Nanobody mutations against a DUF3892 domain-containing protein

Target, a DUF3892 domain-containing protein from Pseudomonadota: MATTIKCTARRMASGAAHEHISHLWWDRVEQSGKVLESGVCTREEMVAYIEKNGNASVWCPDRNPQLQGAWVHVHSNGRIKYVQTVADGRKTDNLLSLPQK

Starting nanobody, numbered sequentially along the chain: EVQLVESGGRLVRTGGSLRLSCAASGYIFSGYATGWFRQAPGKEREVVAAISGNGGTTWYADSVKGRFTISRDNAKNTVYLQMNSLKPEDTAVYYCARKGPFNTGINKLEEYARWGQGTQVTVSS

Structure prediction before any mutation:
């Protein structure tokens, strides 16, 4: 049974942009929406996971629950790697709408 | 930095009880599973018990079911192993360890990446 990682909350360090996300909380979910496990990771752990598992492995819901969520991709600003959602070839801000912890 | 420190190991008689503690620091404790492991002289390290980050799932090796209880206190960043009805074959160095992120299978040794130094438990006849 295929599962994906759903982002559920964030922690920020030293700023408000995507590169300032320090941690992400996540659920592993089946296609049905059933949650199999939950956890947290650092930005670096999320980057490594996506690099290993591909751009269809981690997603983030839209702020509006009626809208489809978006896949999370790895990006670089030249100093660090970070994560941000992409939909229809365009970067989106789904992760910045997650609750902060 | 991620640190795990076991305590509470000592010499006890067969049939006795002992409680081990694992103090964790340097990470978001409630978000990661923790396991207790043991290694007796000349044997491979084995998983004894494990508990999910929120405490909702536990796992026990068949050799300890009904005798050992794993628990956690997320306010104190501590995982416990209560060991009852101890037998000489429970003699080992006991380790706690933090599971890596994202993986299922809290009972799998290979999923654990951050280890404590161990605490000796000796069960005498």
């Amino acid at each position: 049974m295929a599962t994906t990682i759903k982002c559920t909350a964030r922690r920020m360090a030293s700023g408000a942009a995507h590169e300032h996300i320090s941690h992400l909380w996540w659920d592993r979910v089946e296609q049905s929406g059933k949650v199999l496990e939950s956890g947290v990771c650092t930005r670096e752990e999320m980057v490594a996971y996506i690099e290993k598992n591909g751009n269809a492995s981690v997603w983030c819901p839209d702020r509006n629950p009626q809208l489809q969520g978006a896949w999370v991709h790895v990006h670089s600003n030249g100093r660090i790697k970070y994560v941000q959602t992409v939909a229809d070839g365009r970067k989106t801000d789904n992760l910045l709408s997650l609750p902060q912890k | 930095e991620v640190q795990l420190v076991e305590s509470g190991g000592r010499l006890v008689r067969t049939g006795g009880s002992l409680r081990l503690s694992c103090a964790a620091s340097g990470y978001i404790f409630s978000g990661y599973a923790t396991g207790w492991f043991r290694q007796a002289p000349g044997k491979e390290r084995e998983v004894v018990a494990a508990i999910s980050g929120n405490g909702g799932t536990t796992w026990y090796a068949d050799s300890v079911k009904g005798r050992f209880t794993i628990s956690r206190d997320n306010a104190k960043n501590t995982v416990y192993l209560q060991m009852n009805s101890l037998k000489p074959e429970d003699t080992a160095v006991y380790y706690c360890a933090r599971k890596g992120p994202f993986n299922t299978g809290i009972n799998k040794l290979e999923e654990y990446a951050r280890w404590g130094q161990g605490t000796q438990v000796t069960v005498s006849s």

All structures and binding effects here are inferred by computation rather than measured.

Step 1. The binder mutation is Phe102→Tyr in CDR3, where Phe102 sits among target Ile5, Trp26, Cys41, Met46 and Tyr49 and makes a backbone hydrogen bond to target Arg28. The variant is predicted to bind worse than the parent, meaning the best design so far. Tyr102 keeps only the Tyr49 contact, probably because this largely nonpolar pocket accommodates the added hydroxyl poorly.

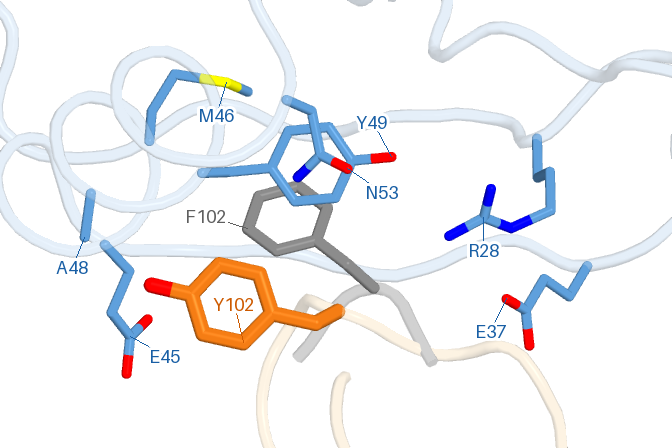
Phe102→Tyr, old side chain gray and new orange, with target residues including Met46 and Tyr49 in blue. Throughout, dashed lines are the polar contacts of just the one model drawn; a bond that most other predictions lack is treated as absent in the text.

Step 2. Tyr32→Leu replaces a CDR1 residue that rests on target Val40 and hydrogen-bonds to target Glu45. Predicted affinity falls. Leu32 only grazes Val40, and the likely problem is that it has neither the ring's reach nor a donor for Glu45.

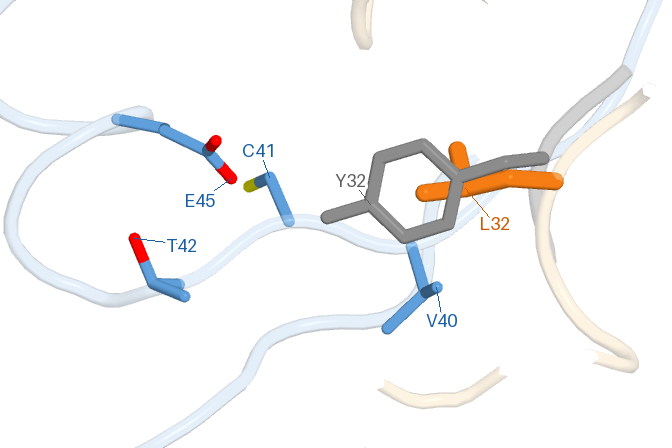
Tyr32→Leu beside target Val40 and Glu45.

Step 3. Ile28→Leu + Phe102→Leu changes both the CDR1 residue lying against target His23, Trp25 and Val40 and the CDR3 pocket residue. The calculations indicate a roughly neutral effect on complex formation, so the parent stays. Both leucines keep the old contacts, and binder Pro101 gains one with target Cys41. Both sites seem to accept another sizeable hydrophobic side chain, at least in combination.

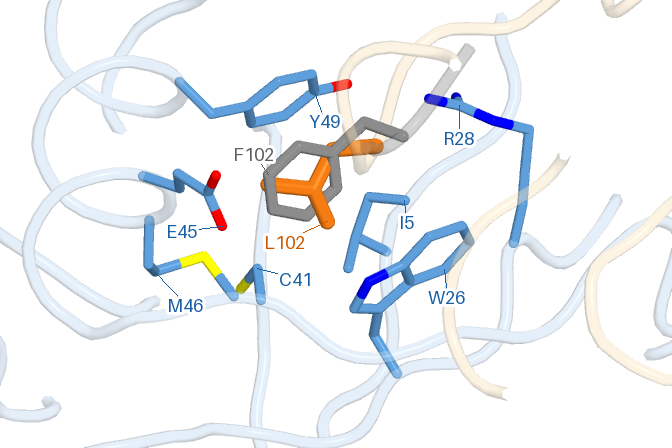
Phe102→Leu among target Ile5, Trp26, Met46 and Tyr49.

Step 4. Thr104→Ser trims a CDR3 residue that brushes target Arg28 and Glu37. The computed binding verdict is about steady, and the parent is retained. Ser104 brushes only Glu37, while binder Tyr32 adds packing against target Glu45. The threonine methyl apparently contributes little.

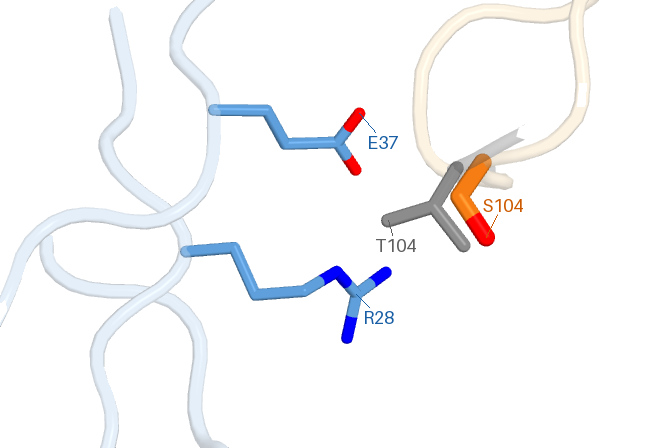
Thr104→Ser near target Arg28 and Glu37.

Step 5. Ile28→Thr + Thr104→Glu alters the binder's contact with target His23, Trp25 and Val40 and its light touch on target Arg28 and Glu37. The modelled interface binds far worse. Glu104 forms a salt bridge with target Arg28, but binder Thr28 retains only Val40. Lost packing on the two rings plausibly outweighs the new bridge, though the mutations are not separated.

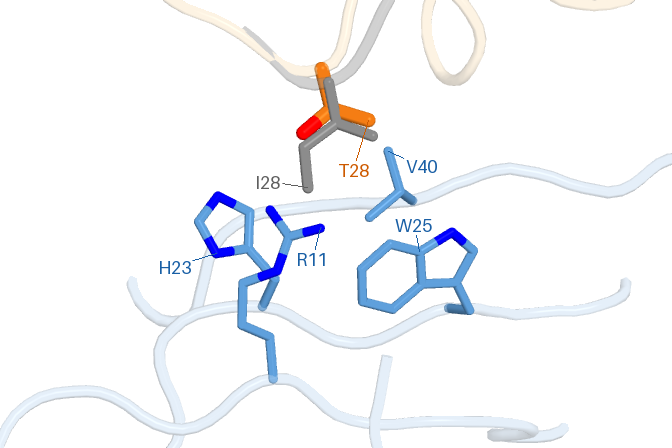
Ile28→Thr with target His23, Trp25 and Val40.

Step 6. Tyr32→Phe + Thr104→Ala removes the hydroxyl that bonds to target Glu45 and shortens the residue skimming target Arg28 and Glu37. Expected affinity drops. Phe32 still lies on target Val40 and Ala104 just reaches Glu37, so the missing hydrogen bond is the likelier cause.

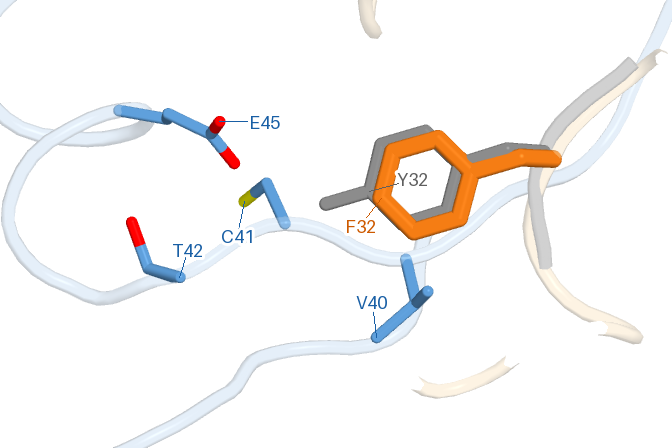
Tyr32→Phe next to target Val40 and Glu45.

Step 7. Tyr32→Gln puts a flexible amide in place of the side chain that engages target Val40 and Glu45. By calculation, this strongly disfavors the complex. Gln32 hydrogen-bonds to the Val40 backbone and gives up both original interactions, suggesting that polarity alone cannot stand in for tyrosine.

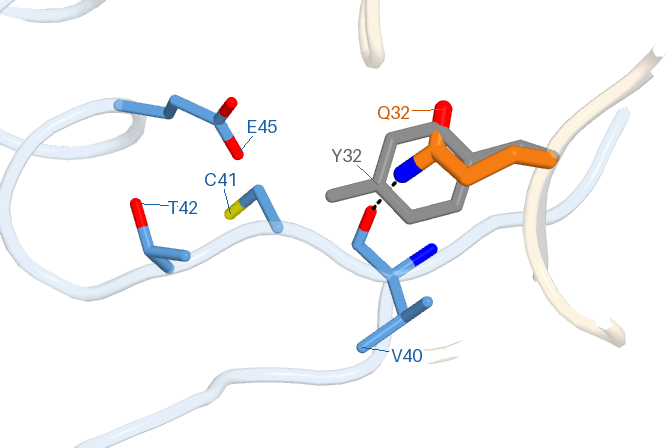
Tyr32→Gln with target Val40, Cys41, Thr42 and Glu45.

Step 8. Asn103→Thr + Thr104→Arg changes two CDR3 neighbors, each in marginal contact with target Arg28 and Glu37. Predicted binding improves, and this becomes the parent. Thr103 stays marginal, while Arg104 hydrogen-bonds to target Thr3 and lies against target Arg28. Its longer reach may offset the repulsion between like charges, but neither mutation can be credited alone.

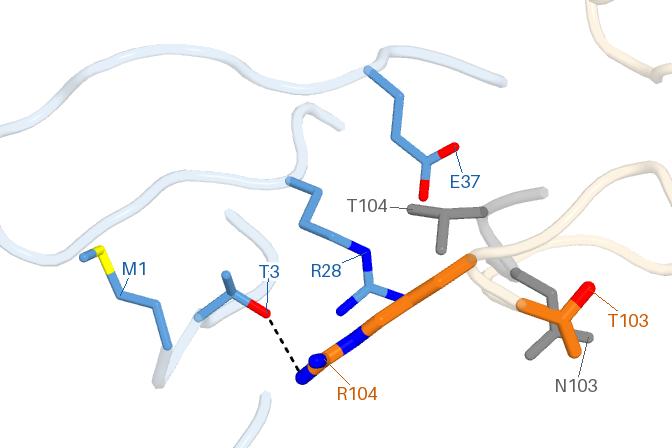
Asn103→Thr + Thr104→Arg near target Thr3, Arg28 and Glu37.

Step 9. Ile28→Pro changes the CDR1 residue covering target His23, Trp25 and Val40. This variant is expected to bind far worse. Pro28 touches the same residues, so the contacts do not explain the result. Proline's restricted backbone may strain the loop.

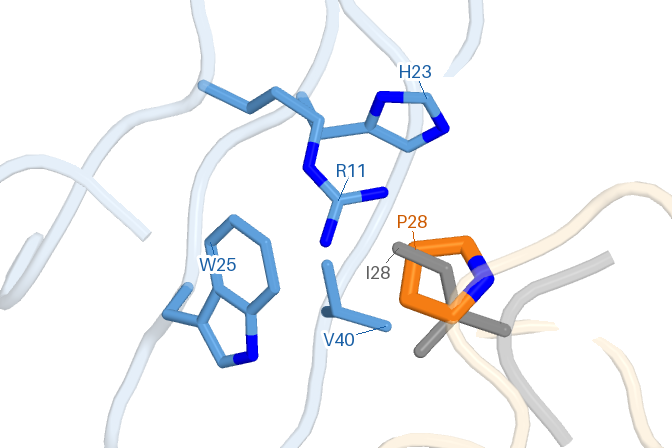
Ile28→Pro beside target His23, Trp25 and Val40.

Step 10. Arg98→Lys + Pro101→Asn acts on CDR3, where Arg98 forms a salt bridge with target Glu45 and Pro101 leans on target Cys41 and Glu45. Computed affinity declines. Asn101 contacts target Trp26 and Cys41 and hydrogen-bonds to Trp26, Glu45 and the Val40 backbone, which binder Tyr32 now bonds to as well. Lys98 has no stable partner, so the new bonds may not repay the lost salt bridge and proline rigidity.

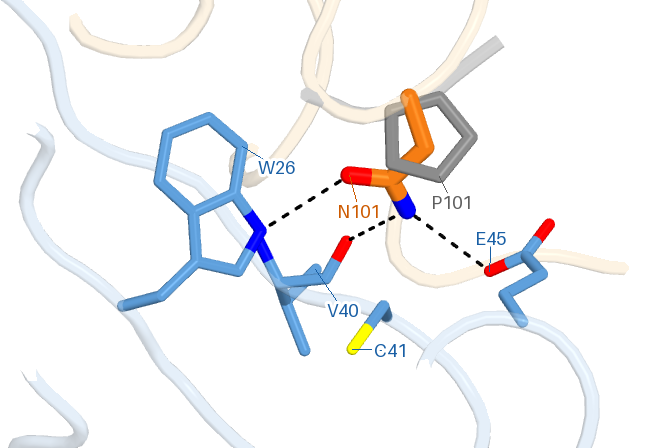
Pro101→Asn among target Trp26, Val40, Cys41 and Glu45.

Step 11. Gly31→Ile + Arg104→Asp enlarges a CDR1 glycine that skims target Gly39 and Val40, and reverses the charge beside target Thr3 and Arg28. The predicted verdict is much weaker binding. The nanobody cannot be placed reliably, leaving no contacts to interpret. Crowding at position 31 is one possible cause.

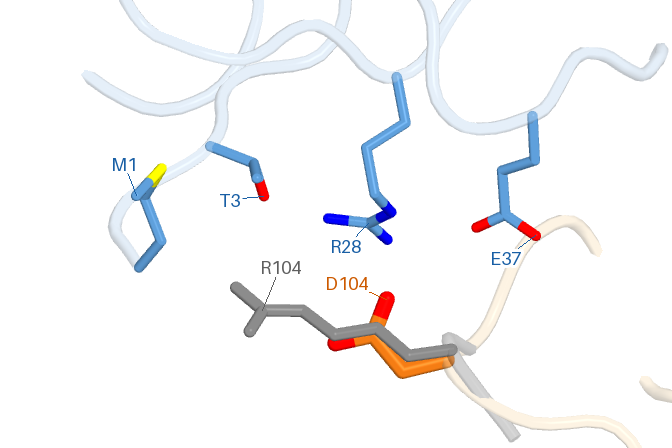
Arg104→Asp laid onto the parent's pose, near target Thr3, Arg28 and Glu37.

Step 12. Gly31→Ser adds just a small side chain next to target Gly39 and Val40. The variant is modelled to bind far worse, with no dependable bound arrangement. This position may need glycine's small size or backbone freedom to approach the target strand.

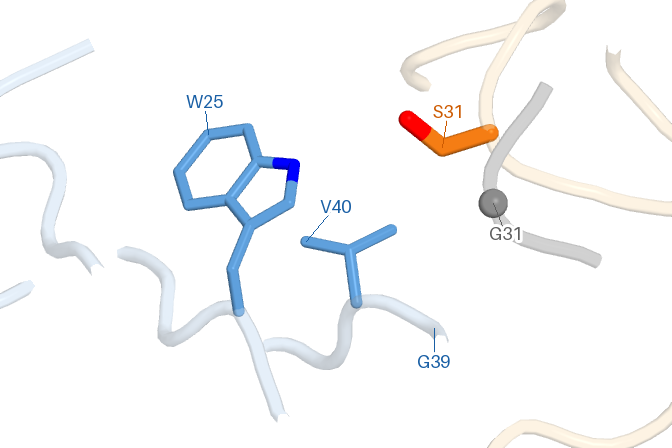
Gly31→Ser with target Trp25, Gly39 and Val40.

Step 13. Ile28→Thr + Asn107→Leu changes the residue on target His23, Trp25 and Val40, along with a CDR3 residue lacking any consistent target contact. Predicted affinity falls sharply, and the binding geometry becomes uncertain. Suspicion falls on the smaller, more polar Thr28, shared with step 5, although it is not isolated.

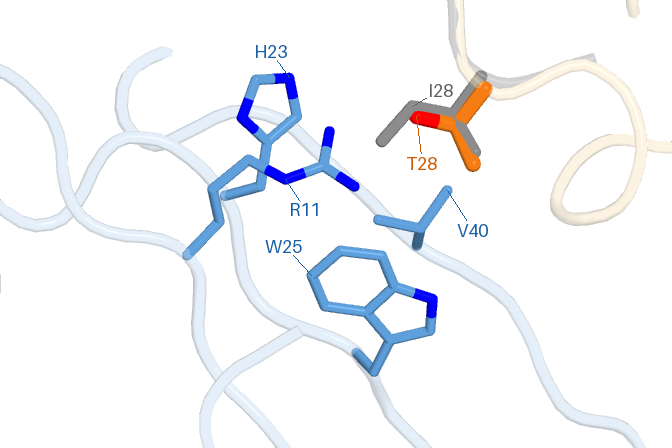
Ile28→Thr near target Arg11, His23, Trp25 and Val40.

Step 14. Glu111→Asn removes a negative charge from a CDR3 position with no lasting target contact. The calculations indicate that it favors complex formation, and it is carried forward. Asn111 has no regular partner either, so contacts offer no explanation. Longer-range electrostatics or loop conformation could be responsible.

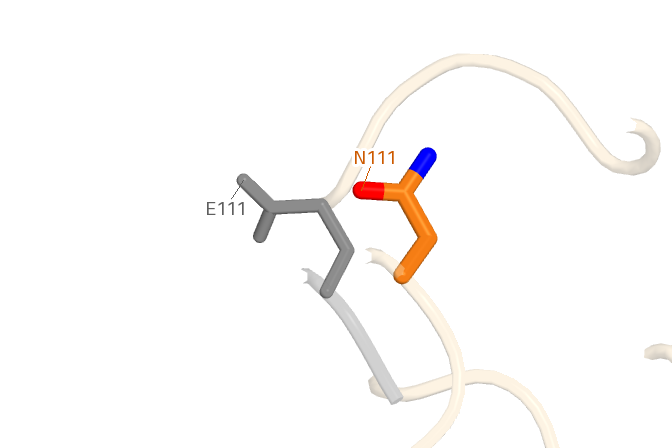
Glu111→Asn, with no target residue close enough to draw.

Step 15. Arg104→Leu replaces the binder arginine lying against the similarly charged target Arg28. The computed verdict is improved binding, making this the parent. Leu104 settles on target Leu36, binder Lys99 gains a salt bridge with target Glu37, and binder Pro101 and Phe102 add contacts with target Trp26 and Glu45, respectively. Trading repulsion for hydrophobic contact probably lets CDR3 seat more closely.

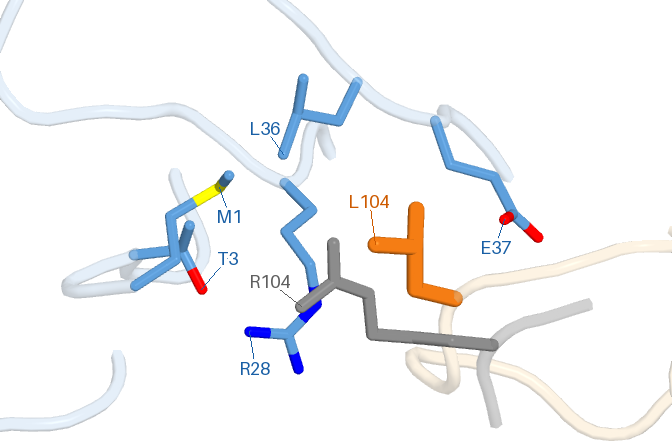
Arg104→Leu with target Arg28, Leu36 and Glu37.

Step 16. Pro101→Leu swaps out the CDR3 ring nestled against target Trp26, Cys41 and Glu45. The interface is predicted to bind far worse. Leu101 loses Trp26, the backbone hydrogen bond from binder Gly31 to target Val40 disappears, and binder Tyr32 and Arg98 lose their bonds to Glu45. The bulkier residue seems to disturb both loops.

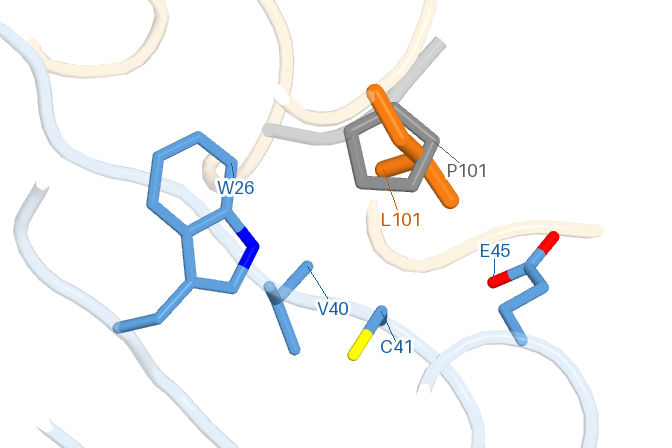
Pro101→Leu beside target Trp26, Cys41 and Glu45.

Step 17. Pro101→Arg brings a long, positive side chain to the same spot on target Trp26, Cys41 and Glu45. Expected affinity drops steeply, and no trustworthy placement emerges. Despite the nearby glutamate, the site probably lacks room for arginine.

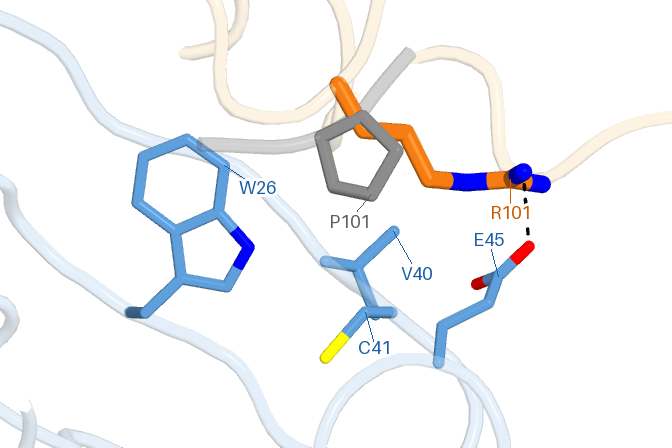
Pro101→Arg near target Trp26, Val40, Cys41 and Glu45.

Step 18. Tyr32→Leu is applied to the current parent, whose tyrosine still engages target Val40 and Glu45. In the calculations it strongly disfavors the complex. Leu32 hardly reaches Val40, binder Gly31 loses its backbone bond there, and binder Pro101 leaves target Trp26, although Leu104 gains contact with target Glu37. Tyrosine appears to help hold neighboring contacts in register.

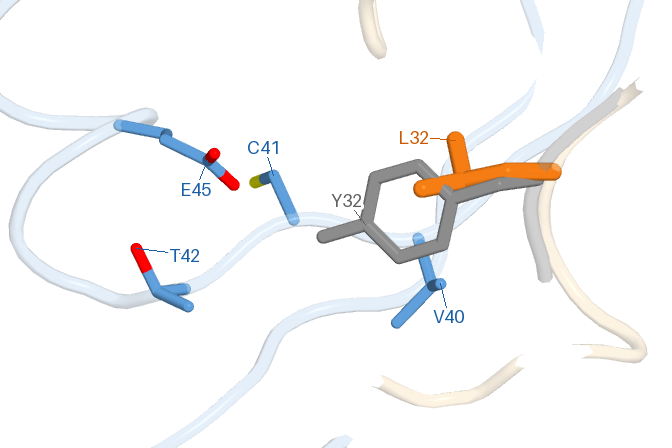
Tyr32→Leu with target Val40, Cys41, Thr42 and Glu45.

Step 19. Tyr32→Phe keeps the ring that rests on target Val40 and deletes only the hydroxyl bonded to target Glu45. Predicted binding is greatly worsened. Phe32 retains Val40, but binder Arg98 loses its salt bridge to Glu45 and binder Pro101 parts from target Trp26 and Cys41. The hydroxyl therefore seems to support a wider network than its own bond.

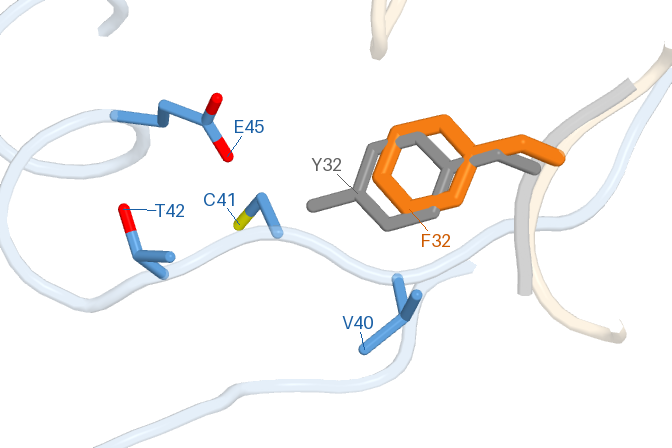
Tyr32→Phe with target Val40, Cys41, Thr42 and Glu45.

The best design is the step 15 variant, which carries Asn103→Thr + Thr104→Leu + Glu111→Asn relative to the start. It is predicted to bind far better than the starting nanobody, and its interface is modelled with confidence.

Final sequence: EVQLVESGGRLVRTGGSLRLSCAASGYIFSGYATGWFRQAPGKEREVVAAISGNGGTTWYADSVKGRFTISRDNAKNTVYLQMNSLKPEDTAVYYCARKGPFTLGINKLENYARWGQGTQVTVSS

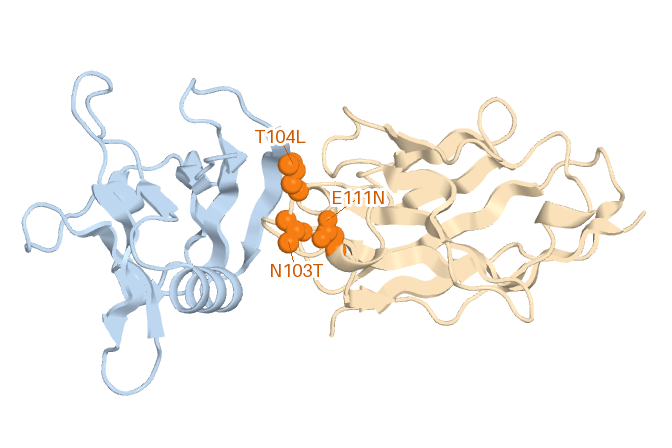
The final complex, target pale blue and binder pale orange, with side chains that differ from the start as orange spheres.

The predictions favor a binder that grips this target with CDR1 and CDR3 together. In CDR1, that means a branched hydrophobic residue at 28 against target Arg11, His23, Trp25 and Val40, glycine at 31 for backbone pairing with Val40, and tyrosine at 32 to link that strand to Glu45 on the target helix.

In CDR3, they favor Arg98 and Lys99 opposite target Glu45 and Glu37, a compact proline at 101, and a nonpolar pocket residue at 102, either phenylalanine or possibly leucine. Leucine at 104 does better than arginine, and asparagine at 111 better than glutamate. The backbone of binder Gly105 adds a hydrogen bond to target Glu37.

They argue against a side chain at 31, losing the hydroxyl at 32, adding one at 102, bulk at 101, and proline or probably threonine at 28.